Substitutions in a minibinder against a Pandoraea protease

The target is a Zn-dependent protease with TPR repeats from Pandoraea, and the sequence used here may be just one domain of it.

Target sequence: MTSPKKSRPRLDPQQVTLALFLAHTYLEYHLPAKANALLHALQVSGAATGNVYVLRAIALVRMEKPEQALALLDEAALKGELAPGYHLVRAQALAVSGRHGEATEAFRCFMDSPESAYAPETPGQGILRDRRISQD

The site lies mostly on helices between target Gln14 and Ser45, together with the loop leading into them. The binder has 71 residues and three helices.

Starting binder: QSEEEEFLKLFKKFEEPFFKAAKILDDDDDDDDDIFYSLLEPFLDFLEKYPPYLVPFKKELKKKKKKKKKK

Predicted structure:
């Protein structure tokens, strides 16, 4: 009944995209345990991209499990699977763990990264550009 | 509106088994890839076929969040 160890992802890219969308929605509505379970399933199915690692780490921090989040972020870095938000979530996990000096340094890495230029203000900028184009 | 309710019934039909299994496997053992895959794939296949109905799911979550805040 058990399948052999797979060498290929079983989910197609549209399914992975939908799973990420759903996980993000669960986080938005304060259901981090459901987001964590879904993202864990993506990792098990072989679809562990940087976004999966970052979102799962967010969920784990919200579940008061910052050490698991840090372990996950370490795994992402070792695999070269970095995504926007990596340094910020790492800073949050370190702060929740009481490791404030390390959290400050991680936050500096976020501030020095290209992702901080696109973080909370940049999504509004993209929406603004879409709005202007739609007016034509 | 009846389509909205039908979507939410189907969504729950696929969602519940997946998260019940996830709770049981939360013991840090990742030894049952087949359980996650066999439950996750049908759930996502359903969502892929009905993406316009994700709006009722977000409405339902927003309603639950409001009740929680009020107690």
């Amino acid at each position: 009944m058990t399948s052999p160890k797979k060498s290929r992802p079983r989910l197609d890219p549209q399914q992975v995209t939908l799973a990420l969308f759903l996980a993000h929605t669960y986080l938005e509505y304060h259901l981090p345990a459901k987001a964590n379970a879904l993202l864990h399933a993506l990792q098990v199915s072989g679809a562990a991209t940087g976004n999966v690692y970052v979102l799962r780490a967010i969920a784990l921090v919200r579940m008061e499990k910052p050490e698991q989040a840090l372990a996950l972020l370490d795994e992402a870095a070792l695999k070269g699977e970095l995504a926007p938000g990596y340094h910020l979530v790492r800073a949050q996990a370190l702060a929740v763990s009481g490791r404030h000096g390390e959290a400050t340094e991680a936050f500096r890495c976020f501030m020095d990264s290209p992702e901080s230029a696109y973080a909370p203000e940049t999504p509004g900028q993209g929406i603004l550009r879409d709005r202007r184009i739609s007016q034509d | 509106q009846s389509e909205e309710e039908e979507f939410l019934k189907l969504f729950k039909k696929f969602e519940e088994p997946f998260f019940k299994a996830a709770k049981i496997l939360d013991d840090d053992d990742d030894d049952d890839d087949d359980i996650f895959y066999s439950l996750l794939e049908p759930f996502l296949d359903f969502l892929e076929k009905y993406p316009p109905y994700l709006v009722p799911f977000k409405k339902e979550l927003k309603k639950k969040k409001k009740k929680k805040k009020k107690k």

All structures and binding effects here are predictions from modelled interfaces, with nothing measured. Each variant is compared with the parent, meaning the best design up to that point.

1. With L40I+D45E+L61I installed, the design is predicted to be an inferior binder. In the parent, Leu40 rests on target Ala41, Asp45 grazes target Gln15, and Leu61 leans on target Tyr29. Isoleucine branches close to the backbone and may fit these helical positions less well, but the variant has no reliable pose to check.

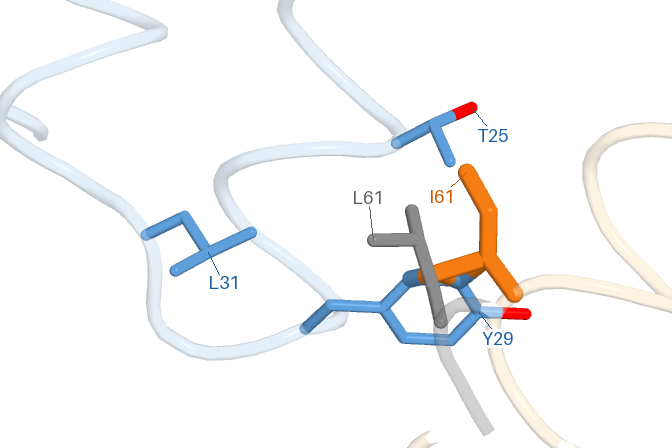
L61I near target Thr25, Tyr29 and Leu31, with the old side chain gray, the new one orange and target residues blue. Each close-up shows one of several predicted models, with close polar atoms joined by dashes; the text goes by what most predictions agree on, which may be fewer bonds.

2. For predicted binding, E15F+K64Q is harmful. Binder Glu15 hydrogen-bonds to target Tyr26 and forms a salt bridge with target Lys34, while binder Lys64 has no steady partner. The new pose is uncertain, but phenylalanine can make neither polar interaction, so E15F is the likelier cause.

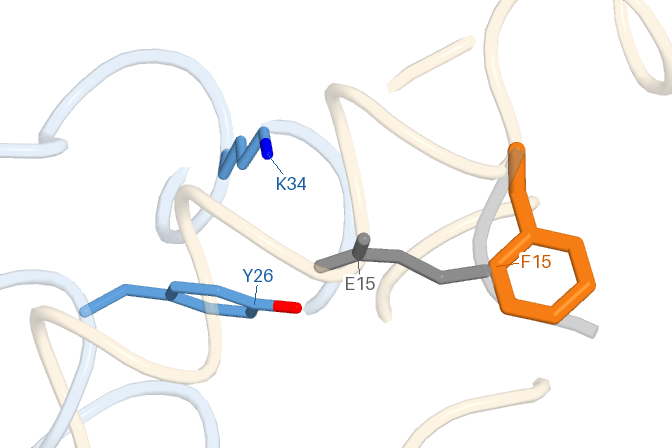
E15F overlaid on the parent's pose, with target Tyr26 and Lys34.

3. As long as F11A+Y37F+L44I is included, the binder is expected to underperform the parent. Binder Phe11 only brushes the target, Tyr37 hydrogen-bonds to the backbone of target Arg10, and Leu44 sits against target Leu11, Gln15 and Ala19. Losing the hydroxyl or reshaping the leucine could matter, though the model cannot place this variant with confidence.

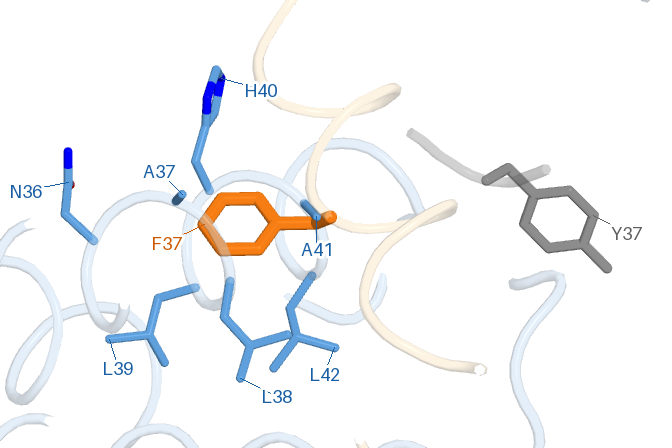
Y37F overlaid on the parent's pose, with target Asn36 through Leu42.

4. The modelled interaction of F11D+F57M+L61F loses strength against the parent. Binder Phe57 covers target Leu22, Thr25 and Tyr26, with binder Leu61 on target Tyr29. Aspartate at 11 would bring a charge near the greasy target Leu22, which may be costly, but no dependable pose emerges.

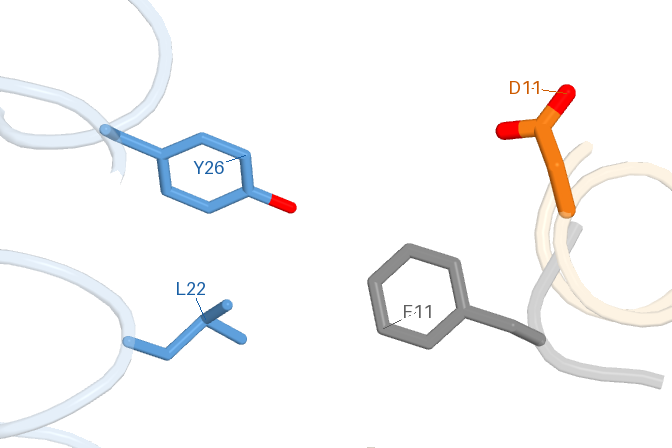
F11D overlaid on the parent's pose, with target Leu22 and Tyr26.

5. E48P+K62R gives a poorer predicted binder, again without a settled pose. Binder Glu48 touches target Gln14 and Leu18 and sits close to the like charge of target Asp12, while binder Lys62 skims target Tyr29. Proline removes that repulsion but lacks a backbone NH, so it may disturb helix 2.

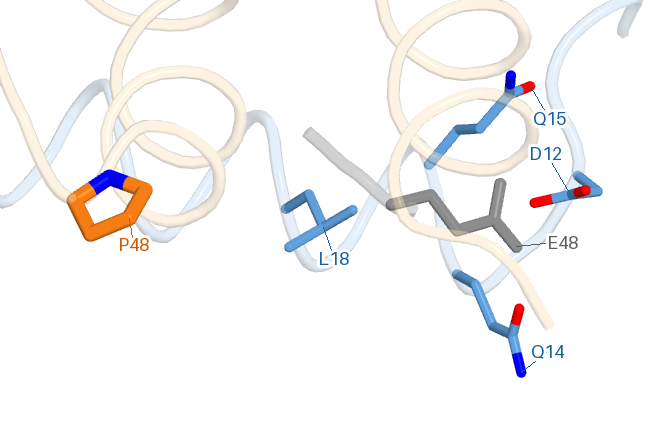
E48P overlaid on the parent's pose, with target Asp12, Gln14, Gln15 and Leu18.

6. F11N+F19G+D33N is predicted to hurt binding. Binder Phe19 lies across target Tyr26, Lys34 and Ala37, whereas Phe11 makes little contact and Asp33 touches target Val44. Glycine removes the ring and tends to loosen helices, making F19G my main suspect, although the variant's placement is unresolved.

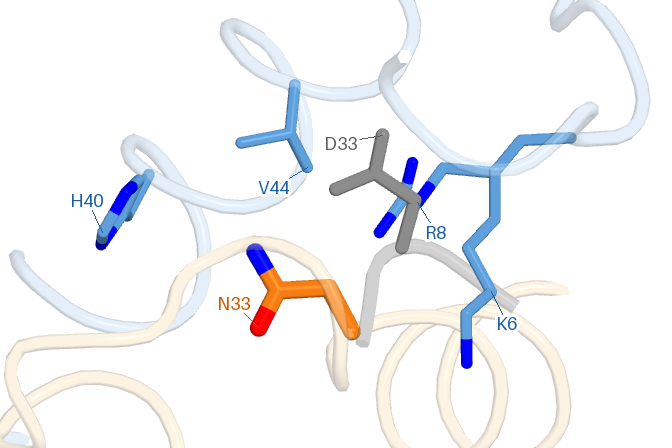
D33N with target Lys6, Arg8, His40 and Val44.

7. With D33R+L44Y included, the binder is expected to trail the parent. Tyrosine may be too bulky for the spot binder Leu44 fills among target Leu11, Gln15 and Ala19. Arginine also reverses the charge next to target Val44. Without a trustworthy pose, either explanation remains a guess.

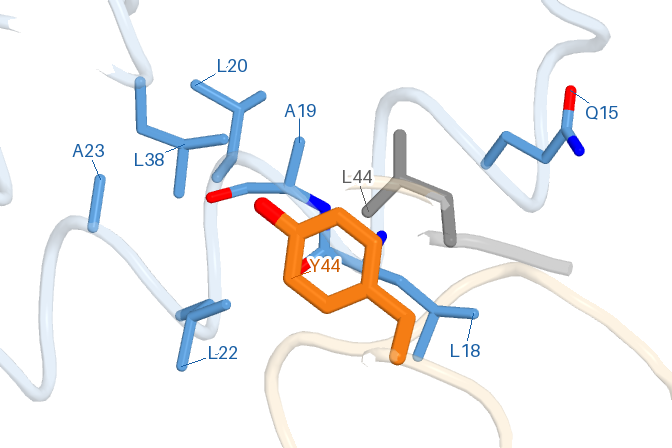
L44Y overlaid on the parent's pose, with target Gln15, Leu18, Ala19, Leu22 and Leu38.

8. The F11V+L54I+K65H interaction is computed to be weaker than the parent's. Binder Leu54 touches target Phe21, and binder Lys65 hydrogen-bonds to target His30. Histidine may not reach as far as lysine, but the pose is uncertain and both hydrophobic side chains change shape too.

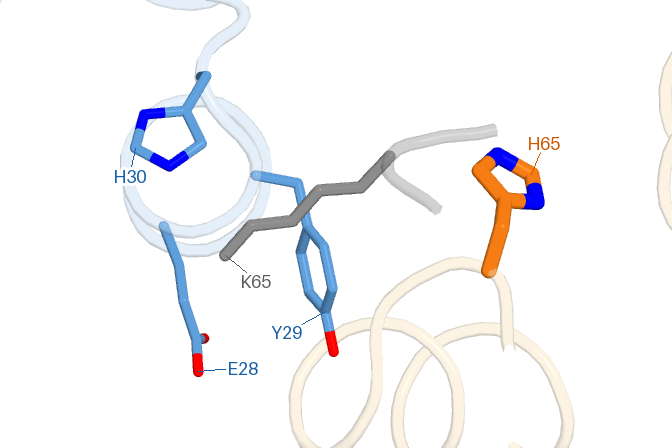
K65H overlaid on the parent's pose, with target Glu28, Tyr29 and His30.

9. F18K+E41Q makes an inferior binder in the prediction. Binder Phe18 covers target Ala37, Leu38 and Ala41, and binder Glu41 touches target Leu11. No convincing pose is found, but lysine seems a poor match for the entirely nonpolar patch under Phe18.

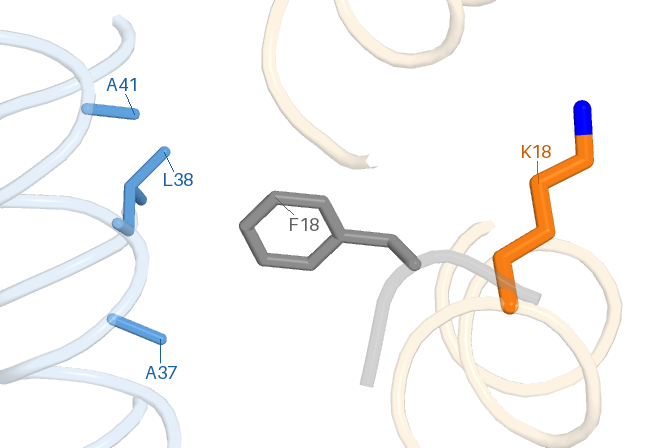
F18K with target Ala37, Leu38 and Ala41.

10. For predicted binding, L40F+E48Q+K64Q is beneficial, and this becomes the parent. Binder Phe40 keeps target Ala41 and extends to Leu42. Binder Gln48 replaces the repulsion from target Asp12 with hydrogen bonds to Asp12, Gln14 and Gln15. Binder Phe11 settles on target Leu22, and binder Phe19 and Phe43 reach target Leu38. Since binder Gln64 has no steady contact, the fuller packing and neutral amide probably share the credit.

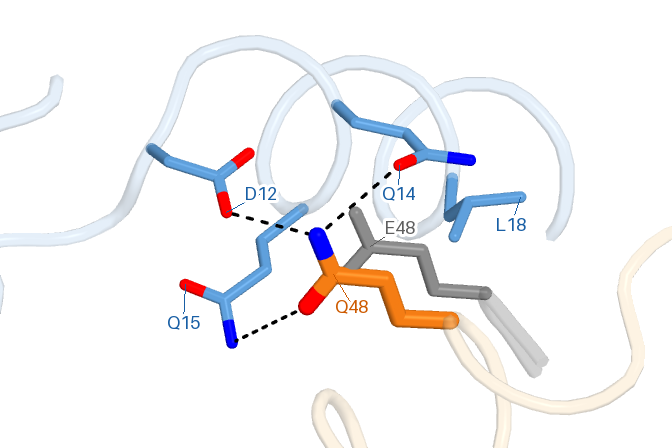
E48Q with target Asp12, Gln14, Gln15 and Leu18.

11. With F36M+K58R included, the binder is expected to track the parent closely, so the parent stays. Binder Met36 retains target Ala41 but gives up His40. Binder Arg58 keeps lysine's salt bridge to target Glu28 and hydrogen-bonds to Thr25, while binder Phe40 picks up target Leu11. Small gains and losses may cancel.

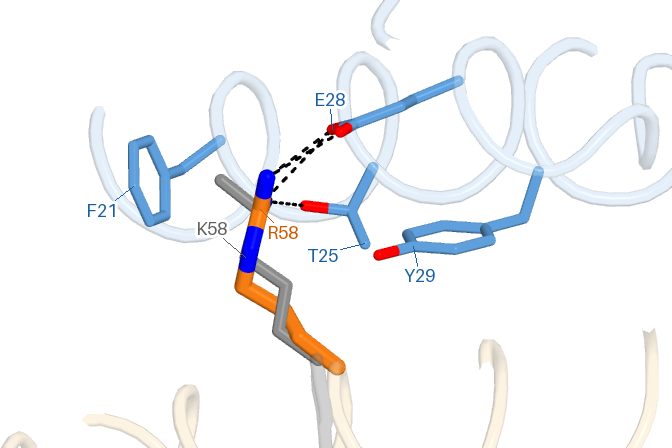
K58R with target Phe21, Thr25, Glu28 and Tyr29.

12. The modelled interaction of L47T+P51Y loses a great deal of strength, and the pose becomes unreliable. Binder Leu47 and Pro51 only graze the target around Leu18, so their contacts don't explain a drop this large. They may instead shape the end of helix 2 and the following loop.

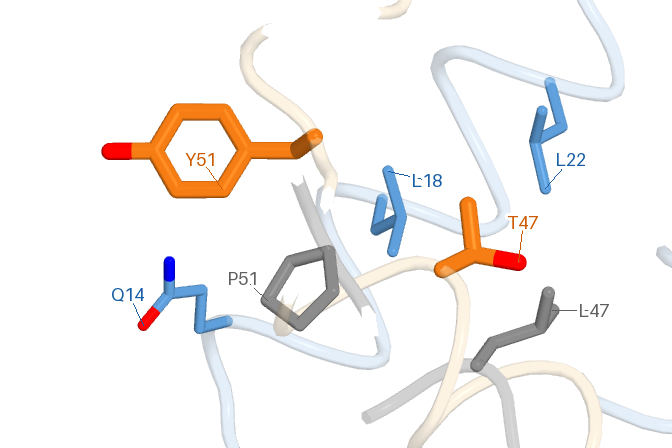
L47T+P51Y with target Gln14, Leu18 and Leu22.

13. With E41V+F57A installed, the design is predicted to be a far superior binder and takes over as parent. Binder Val41 only brushes target Pro9 and Leu11, and Ala57 abandons the ring's contacts with target Leu22, Thr25 and Tyr26. However, the pose shifts. Binder Asp34 gains a salt bridge to target Arg8 and binder Phe40 reaches target Leu11 and Ala19, although binder Lys58 loses target Thr25 and Glu28. The benefit plausibly comes from this reseating, which neither substitution can claim alone.

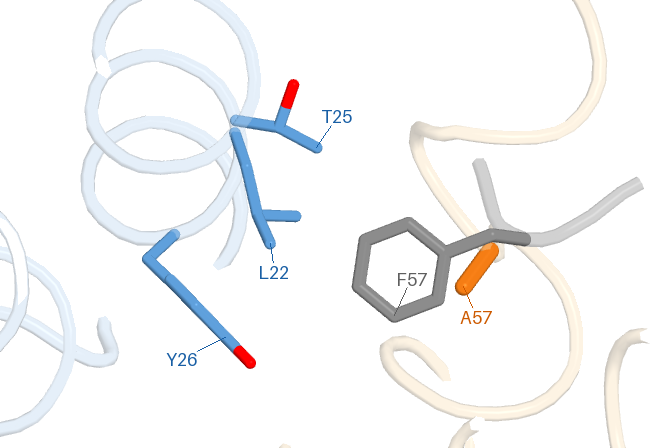
F57A with target Leu22, Thr25 and Tyr26.

14. F36M+D45N+K58R is harmful to predicted binding. Binder Asn45 preserves the hydrogen bond to target Gln15, and Arg58 restores the bridge to target Glu28. But binder Met36 holds only target Ala41, where phenylalanine also covered His40 and Val44, and packing thins elsewhere. F36M+K58R was neutral in variant 11, so either the shifted pose depends more on the ring or D45N has a cost.

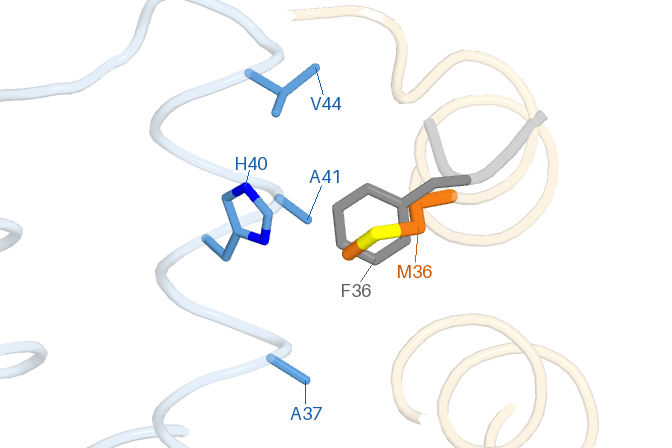
F36M with target Ala37, His40, Ala41 and Val44.

15. Carrying D34L+Y37V, the binder is expected to roughly match the parent, which is retained. Binder Leu34 drops the salt bridge to target Arg8, and Val37 loses tyrosine's contacts with target Arg8, Pro9, Val44 and Ser45. Binder Asp33 comes to rest on target Arg8, but that hardly explains the tolerance. These contacts may matter less than they appear to.

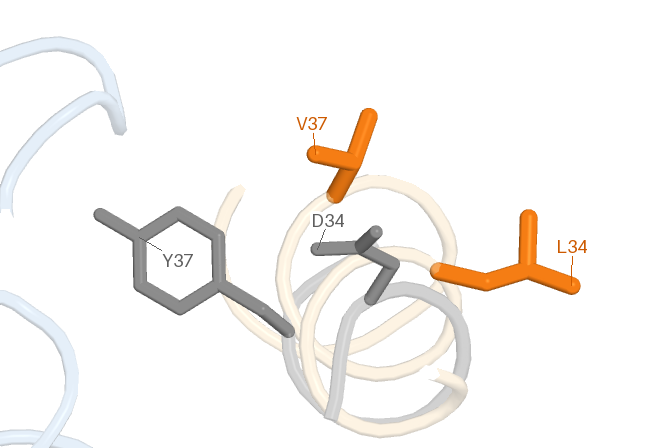
Y37V+D34L with the old binder overlaid on the new pose and no target residue close enough to draw.

16. The F36M+F40G interaction is computed to be far weaker than the parent's. Binder Phe40 spans target Leu11, Ala19, Leu38, Ala41 and Leu42, while glycine scarcely reaches Ala41. Binder Met36 moves onto target Ala37 and His40, and new loop contacts with target Met63 and Lys65 do not compensate. F36M did less harm in other combinations, which points to the emptied hydrophobic pocket.

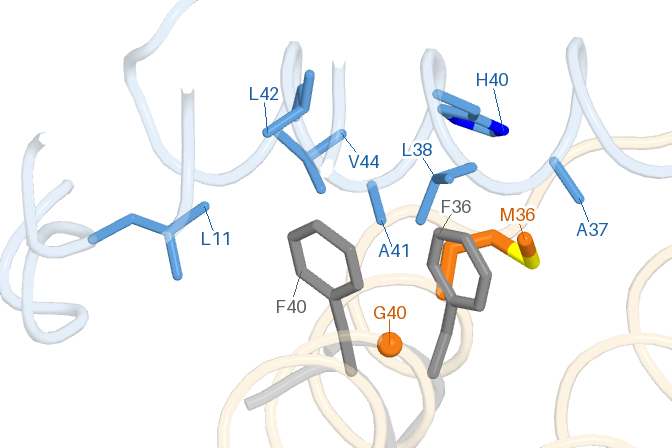
F36M+F40G with target Leu11, Leu38, His40, Ala41, Leu42 and Val44.

17. Q48V+Q64L+K68A yields an inferior predicted binder. Binder Val48 still touches target Gln14 and Gln15 but cannot form glutamine's hydrogen bonds. In this parent, binder Gln64 hydrogen-bonds to target Lys34, and both it and binder Lys68 lie against target Leu31. Their replacements make no steady contact, so losses at either spot could be responsible.

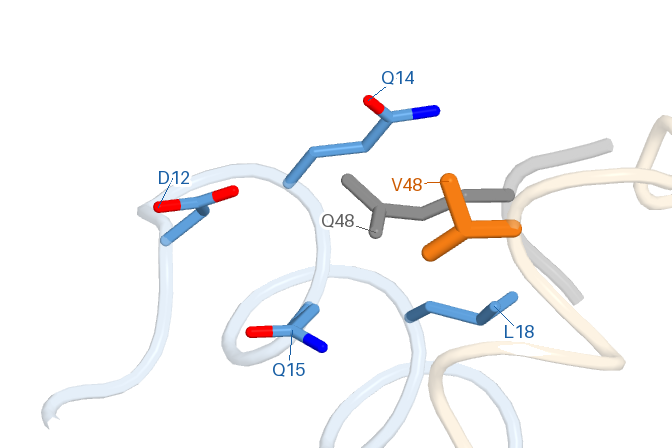
Q48V with target Asp12, Gln14, Gln15 and Leu18.

18. I24K+D33V is predicted to help binding and is carried forward. Binder Val33 keeps target Val44 and adds Arg8, while binder Lys68 gains a hydrogen bond to the backbone of target His30. A small nonpolar side chain plausibly suits valine and the arginine's hydrocarbon stem. Binder position 24 has no steady contact either way, though lysine could help indirectly.

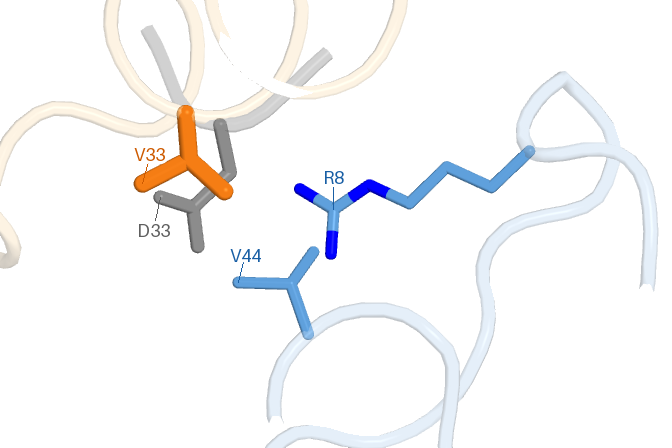
D33V with target Arg8 and Val44.

19. With D26E+L54G+K58R included, the binder is expected to underperform the parent. Binder Arg58 gains target Phe21 and Glu28, and binder Glu26 skims target Lys65. Yet binder Asp27 loses its hydrogen bond to target His40, and binder Val55 and Pro56 slip off target Leu18 and Phe21. Binder position 54 has no steady contact before or after, but glycine may loosen that loop.

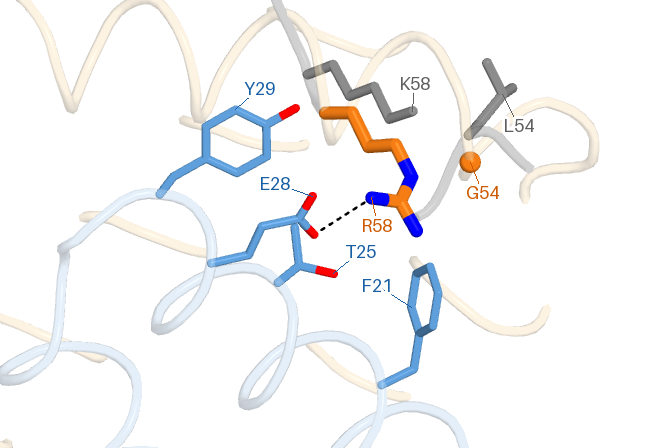
K58R+L54G with target Phe21, Thr25, Glu28 and Tyr29.

The best design overall is variant 18, which carries I24K+D33V+L40F+E41V+E48Q+F57A+K64Q. It is predicted to bind far better than the start, with a confidently modelled interface.

Final binder: QSEEEEFLKLFKKFEEPFFKAAKKLDDDDDDDVDIFYSLFVPFLDFLQKYPPYLVPAKKELKKQKKKKKKK

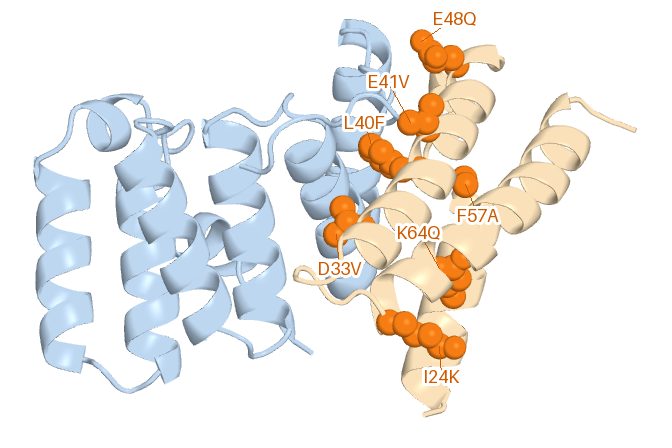
The final complex, with the target pale blue, the binder pale orange and side chains that differ from the start as orange spheres.

For this target, the predictions favor a hydrophobic centre with well-matched polar edges. Binder position 40 wants a large ring reaching target Leu11, Ala19, Leu38, Ala41 and Leu42. Around it, binder Phe18, Phe19 and Phe36 cover the helix running from target Lys34 to Ala41, Phe11 and Phe43 meet target Leu22, and Leu44 sits by target Leu11 and Ala19.

At the edges, they favor a neutral amide at binder 48 facing target Asp12, Gln14 and Gln15, and an acid at binder 15 for target Tyr26 and Lys34. Long polar side chains at binder 64, 65 and 68 suit target His30 and Lys34. The preferred pose comes with valine at binder 41 and alanine at 57, and valine at 33 sits well against target Arg8 and Val44.

The predictions argue against glycine or charge in the hydrophobic centre, an acid beside target Asp12, and disturbing binder Leu47 and Pro51 together. Extra contacts are no guarantee either, since binder Arg58 pairs with target Glu28 in every variant carrying it and none of those improves. Every substitution was tested alongside others, so these preferences for individual positions remain inferences.